The target is uL22, a protein of the bacterial large ribosomal subunit. The site is a largely helical surface, with an adjoining loop, where hydrophobic side chains lie among charged and polar ones. The binder is a nanobody, and both chains are numbered sequentially, without an antibody numbering scheme. Every structure and binding effect here is computed, not measured.

Target sequence: MIKQAIAYQKFIRSTPRKLRLVADMVRMLPIPQALTQLEVSRTESAKHIRKVFLQAIANAKVIGLQTESLSTKALIIEEGTTLKRFRAVSRGRAHGILKHTGHIKLILEGNDQPKISSETTVKKGK

Starting nanobody: DVQLQASGGGSVQAGGSLRLSCVASQNDIKNYLVGWYRQVPGSQRERVALIIAEFIDYAGSVEGRFTISRDNAKNSIYLQMNNLKPEDSAVYYCRAIYAGSYWGQGTQVTVSS

A model of the two together, with the target as the first chain:
Amino acid sequence: MIKQAIAYQKFIRSTPRKLRLVADMVRMLPIPQALTQLEVSRTESAKHIRKVFLQAIANAKVIGLQTESLSTKALIIEEGTTLKRFRAVSRGRAHGILKHTGHIKLILEGNDQPKISSETTVKKGK
Amino acid sequence: DVQLQASGGGSVQAGGSLRLSCVASQNDIKNYLVGWYRQVPGSQRERVALIIAEFIDYAGSVEGRFTISRDNAKNSIYLQMNNLKPEDSAVYYCRAIYAGSYWGQGTQVTVSS
């Protein structure tokens, strides 16, 4: 039976634009390739999205999905709240800073049953 | 395209241990989803253990007894099988997944009562 595992992390301290750029790079990749790209990118946005992938894989395991059957169904970046920060500047003054946040929603799809067909008939390595 | 060579099978008494090895060639597999499957005659291959990123996923029947590991310097994956039982007897296959899926040839494990 095909089921979905969801990971949703809110209020990520990276802009939705930066998050979407990274999401666009990996959304269509097989999960091993996506994790590799996120690791080598070394940006804060990639670290956040990689963490969401890892959480979604853990959630998939909890509901009994076969890890090898997992694929990305959706990777959505939503606009989060804009945080207001104040930074002290010289002479006792403070300066207002706007910090945009994003939400990362990842939906993985997988099968809770082992695949029966094609992958067991190839390469008779005995 | 990667080629996988599995080894380390054999016969052992119940309660014994074996260590399976799988060496990859043609391509580096350090970033692949890798693992071990097993098959008894007349059944489908079943997952034994997989590694993806920081996650290791064991079949319930082997958890606590088997340990999967990876040595990226040797381009190899291993399965340490402890406290073997007769129901662990099967042909064991290694597998690597990236964009496609690649299988090694099987190695026979036989556990006697």

Each mutant is built on the incumbent, the best design so far, and compared with it.

L33A+R95S changes the binder's CDR1 leucine, which rests against target T67 and E68, and a CDR3 arginine that grazes E68. The mutant's predicted affinity is far lower than the incumbent's. It has no reliable placement on the target, so its contacts cannot be read. Either the lost bulk or the lost positive charge near E68 could be responsible.

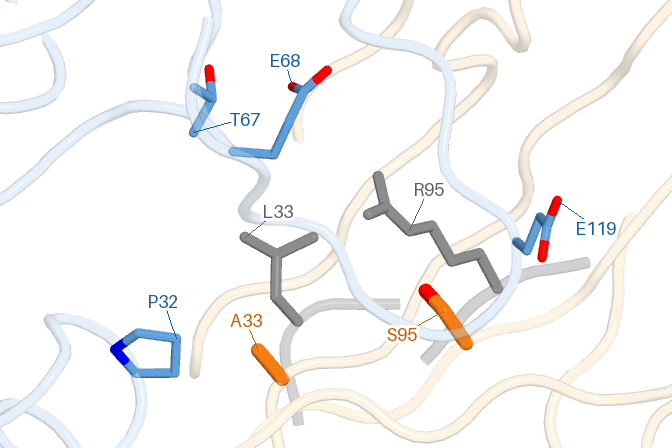
L33A+R95S near target P32, T67, E68 and E119, with old side chains gray, new ones orange and target residues blue. In every panel, a dashed line is a polar contact in that particular model; only those that persist from model to model count as bonds in the text.

L50F+D57N alters CDR2, where binder L50 lies against target E68, and binder D57 forms a salt bridge with target K61 and a hydrogen bond with T67. Predicted binding strength shrinks sharply, and the docking becomes uncertain. Phenylalanine may crowd E68, while asparagine gives up the charge that pairs with K61.

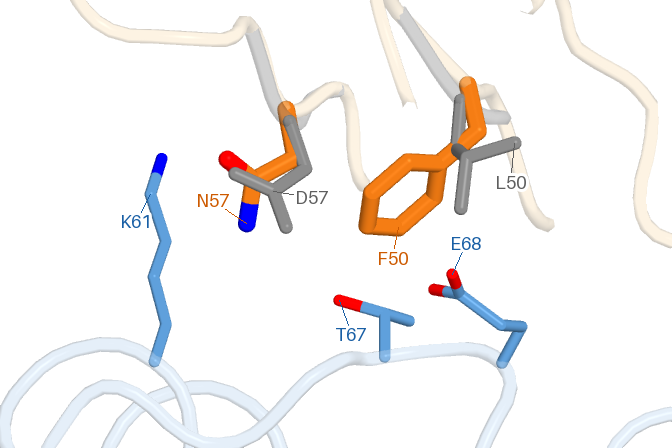
L50F+D57N overlaid on the incumbent's pose, with target K61, T67 and E68.

I52T+D57S replaces the same aspartate along with binder I52, a CDR2 residue nestled against target L35, I57 and T67. The pair is predicted to be very unfavorable to binding, and no trustworthy complex emerges. Threonine offers the hydrophobic patch less to cover, and serine is short and uncharged, so either could do the harm.

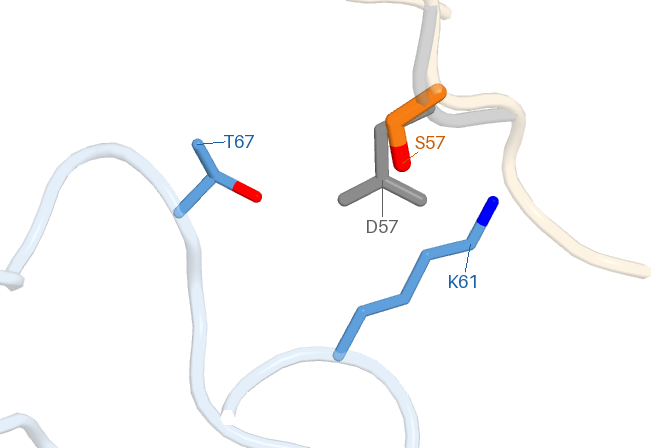
D57S overlaid on the incumbent's pose, with target K61 and T67.

L33P+Y98I exchanges the binder leucine beside target T67 and E68 and a CDR3 tyrosine lying against target P32 and Q33. The mutant's computed affinity is much lower, and its position is unresolved. Proline may distort the strand leaving CDR1, and isoleucine lacks the flat ring that suits stacking on a target proline.

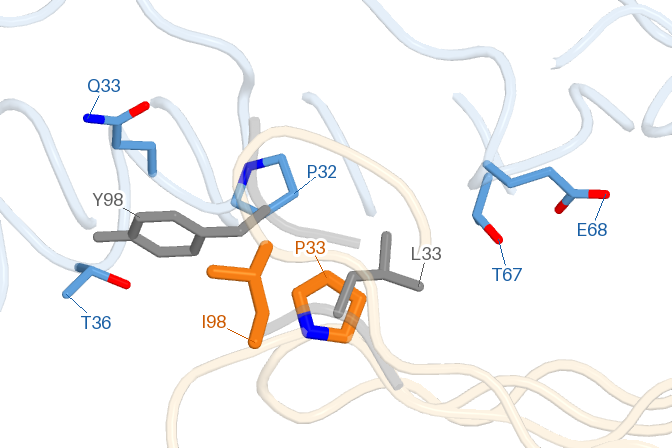
L33P+Y98I with target P32, Q33, T36, T67 and E68.

I52L+E54D changes the binder isoleucine touching target L35, I57 and T67, and shortens a CDR2 glutamate that forms a salt bridge with target R50. Predicted binding strength persists at about the same level, and the incumbent stays. Binder L52 keeps L35 and T67 but loses I57, while D54 has no lasting partner. The salt bridge thus seems dispensable, unless the leucine offsets its loss.

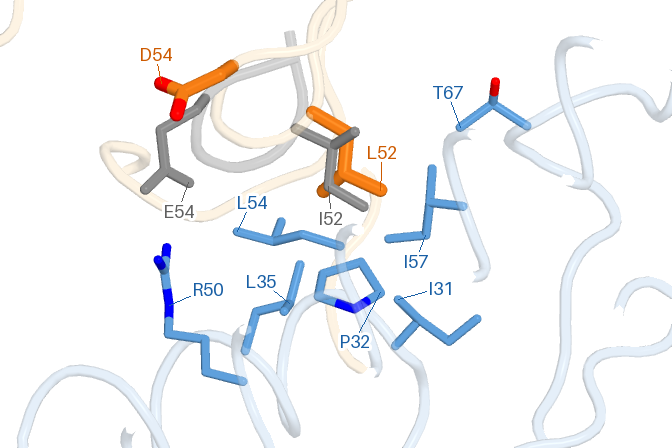
I52L+E54D with target L35, R50, L54, I57 and T67.

N31Y+L33P alters CDR1, where binder N31 touches target T36 and binder L33 touches T67 and E68. In the prediction, the combination is strongly unfavorable to binding and leaves no dependable pose. Proline at 33 is shared with an earlier heavy loss, which makes it a suspect, though the bulky tyrosine may contribute.

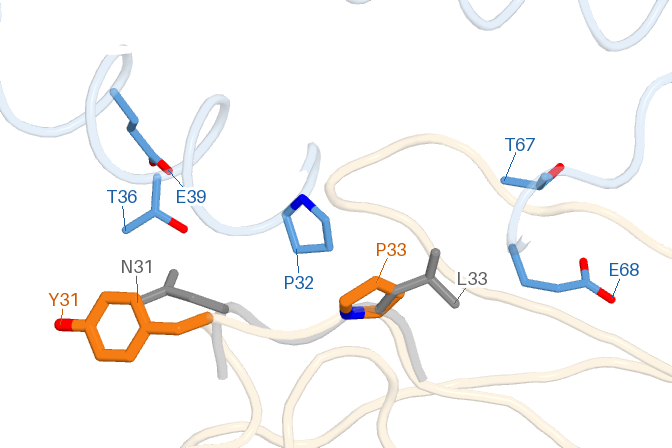
N31Y+L33P overlaid on the incumbent's pose, with target T36, E39, T67 and E68.

A99D puts a charge on a CDR3 position that only brushes target P30 and Q33. The mutant's predicted affinity is higher, and it becomes the incumbent. The aspartate touches those residues just as lightly, so the contacts do not explain the gain.

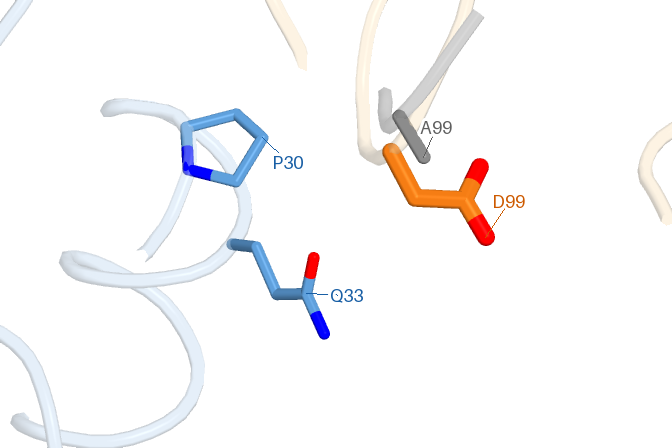
A99D with target P30 and Q33.

Y32N removes a CDR1 ring that makes only glancing contact with target P32. Modelled binding strength shrinks, and the mutation is dropped. The asparagine keeps the same faint contact, leaving no clear cause at the interface. Perhaps the tyrosine helps hold the binder's own loops in shape.

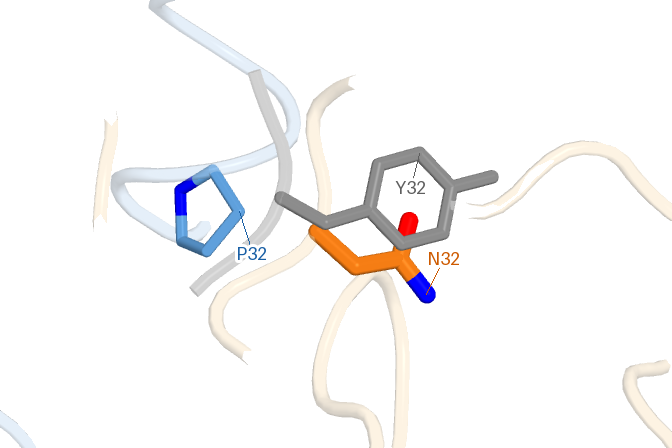
Y32N with target P32.

F55Y+D57L changes the CDR2 phenylalanine lying against target L54, I57 and A58, and the aspartate bonded to target K61 and T67. The pair appears highly unfavorable to predicted binding, with no credible docked arrangement. Leucine can make neither of the aspartate's polar interactions, and tyrosine may push a hydroxyl into a hydrophobic spot.

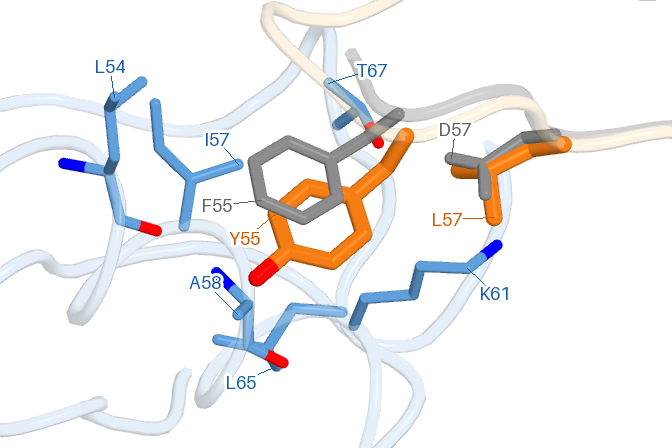
F55Y+D57L overlaid on the incumbent's pose, with target L54, I57, A58, K61 and T67.

L50N makes the binder residue lying against target E68 polar. The mutant's expected affinity is higher, and it is carried forward with A99D. The asparagine forms a hydrogen bond to E68, and binder F55 gains contact with target K61. A compact amide is probably a better neighbor for a carboxylate than a hydrophobic side chain is, which also fits the earlier result with phenylalanine.

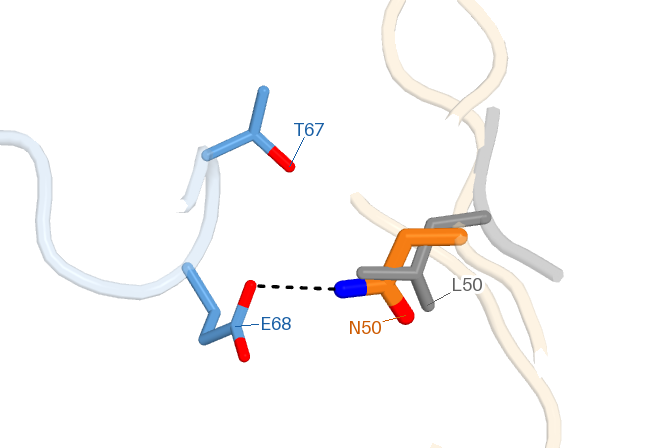
L50N with target T67 and E68.

I52P+R95Y replaces the binder isoleucine on target L35, I57 and T67, and an arginine that has no stable target contact in this incumbent. Computed binding strength falls steeply, and the complex is poorly defined. Proline could both bend CDR2 and uncover the hydrophobic patch, though the tyrosine's part cannot be separated.

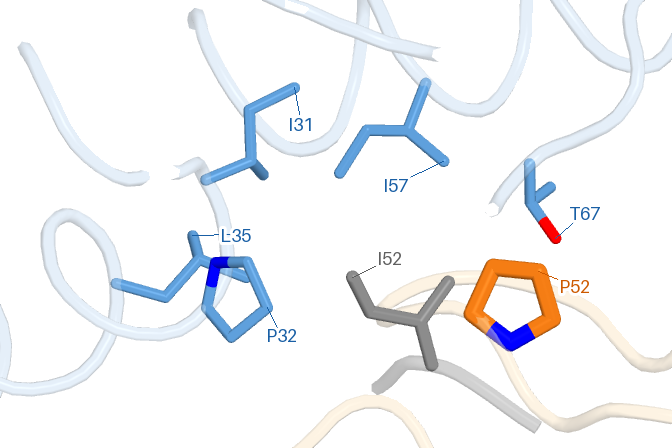
I52P overlaid on the incumbent's pose, with target L35, I57 and T67.

A53V+E54D enlarges a CDR2 alanine that skims target L54 and shortens binder E54, which by now has no regular partner. Together they are predicted to favor binding, and both join the incumbent. Binder V53 sits against target L54, while D54 stays free. Binder Y37 gains a hydrogen bond to target E68, and binder D57 one to the backbone of T67. Binder Q44, R47 and I52 lose their contacts with target I116, E68 and I57, respectively. The valine's added hydrophobic contact is a plausible cause, but it is not tested alone.

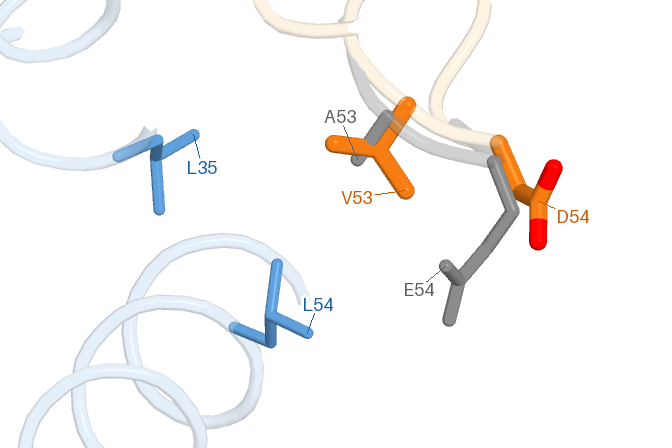
A53V+E54D with target L35 and L54.

D57E+R95S lengthens the binder aspartate that pairs with target K61 and hydrogen-bonds to T67, and removes the arginine, which now forms a salt bridge with target E68. The mutant's predicted affinity is lower, so the incumbent stands. Binder E57 keeps the bonds to T67 but not the bridge to K61, S95 leaves E68 untouched, and binder I52 slips off T67. The lost charge pairs are a likely cost, and the retained hold on T67 may be why this loss is milder than in the other mutants at 57.

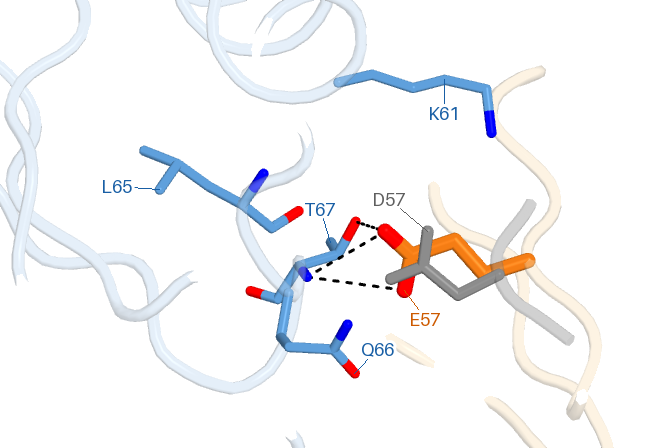
D57E with target K61, L65, Q66 and T67.

I52L+F55M changes binder I52, now against target L35 and T67, and binder F55, now against target I57 and A58. Predicted binding strength grows, and this mutant takes over as incumbent. Binder M55 reaches target I57, A60, K61, L65, Q66, T67 and L70, and the backbone of binder D54 gains a hydrogen bond to K61. Binder L52 keeps only T67, binder N31 leaves T36, and binder L33 and N50 lose their hold on E68. Flexible methionine seems to enter a pocket between helix and loop that a rigid ring cannot, although its effect is not isolated from that of I52L.

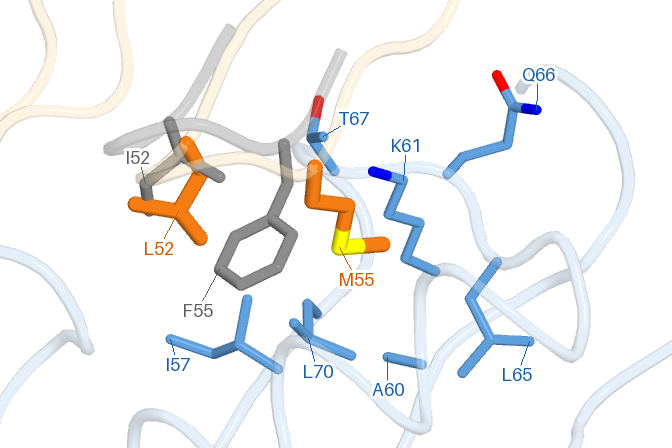
I52L+F55M with target I57, A60, K61, L65, Q66, T67 and L70.

L33H swaps the binder leucine resting on target T67 for a polar ring. It is predicted to be severely unfavorable to binding, and the nanobody can no longer be placed with confidence. This single mutation shows that position 33 matters in its own right. Together with the alanine and proline mutants, it suggests that leucine's size and hydrophobic shape are needed here.

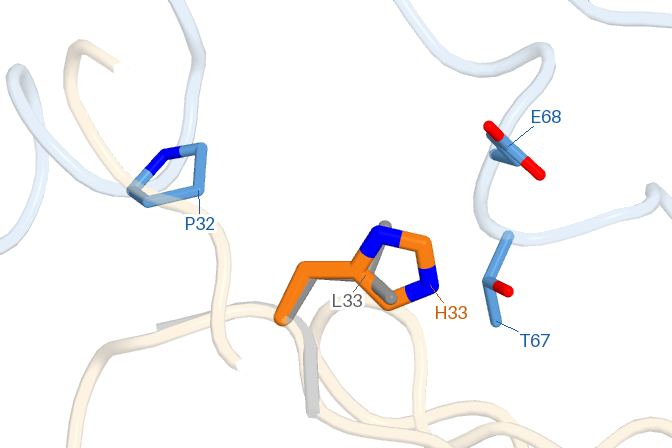
L33H overlaid on the incumbent's pose, with target P32, T67 and E68.

N50H+L52E changes binder N50, now only lightly touching target T67 and E68, and binder L52, which lies against T67. The mutant's modelled affinity is far lower, with no convincing bound position. Glutamate would bring a charge to a largely hydrophobic patch near the acidic E68, and histidine, like phenylalanine before it, may be too bulky at 50.

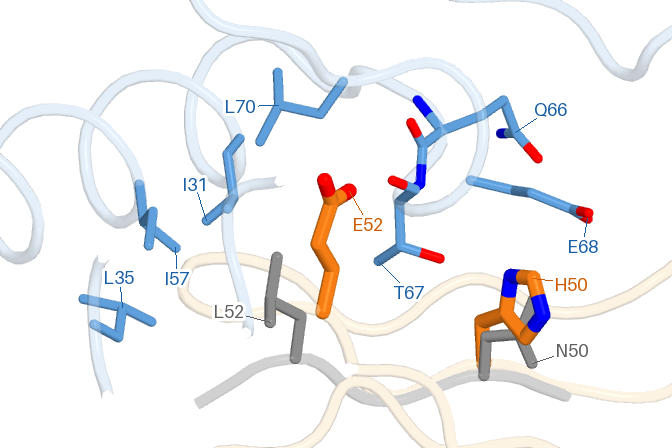
N50H+L52E overlaid on the incumbent's pose, with target L35, I57, T67, E68 and L70.

The best design carries L50N, I52L, A53V, E54D, F55M and A99D. It is predicted to bind far better than the starting nanobody, with a confidently modelled interface.

Final nanobody: DVQLQASGGGSVQAGGSLRLSCVASQNDIKNYLVGWYRQVPGSQRERVANILVDMIDYAGSVEGRFTISRDNAKNSIYLQMNNLKPEDSAVYYCRAIYDGSYWGQGTQVTVSS

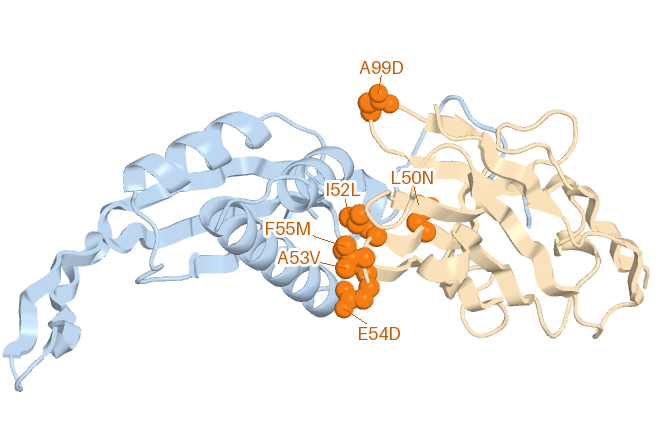
The whole final complex, with the target pale blue, the binder pale orange and side chains that differ from the start as orange spheres.

The predictions favor a hydrophobic center built mainly from CDR2. Binder M55 fills the pocket bounded by target I57, A60, L65 and L70, binder V53 covers target L54 and I57, and binder L33 and L52 rest on T67. Leucine is preferred at 33, and either leucine or isoleucine serves at 52.

Around that center, they favor polar partners. Binder D57 hydrogen-bonds to target T67, including its backbone, binder R47 bonds to Q66, and binder Y37 and R95 engage E68, with a small amide nearby at 50. At the other end, binder K30 and N31 meet target E39, N31 also bonds to target R50, and binder Y98 covers target P32, Q33 and T36. Tyrosine at 32 and aspartate at 99 are favored for reasons the contacts leave open, while a salt bridge from 54 appears unnecessary.

The clearest things to avoid are histidine at 33 and asparagine at 32, each predicted to weaken binding by itself. Paired mutations also argue, less directly, against alanine or proline at 33, proline or polar residues at 52, rings at 50, and giving up D57, R95 or Y98.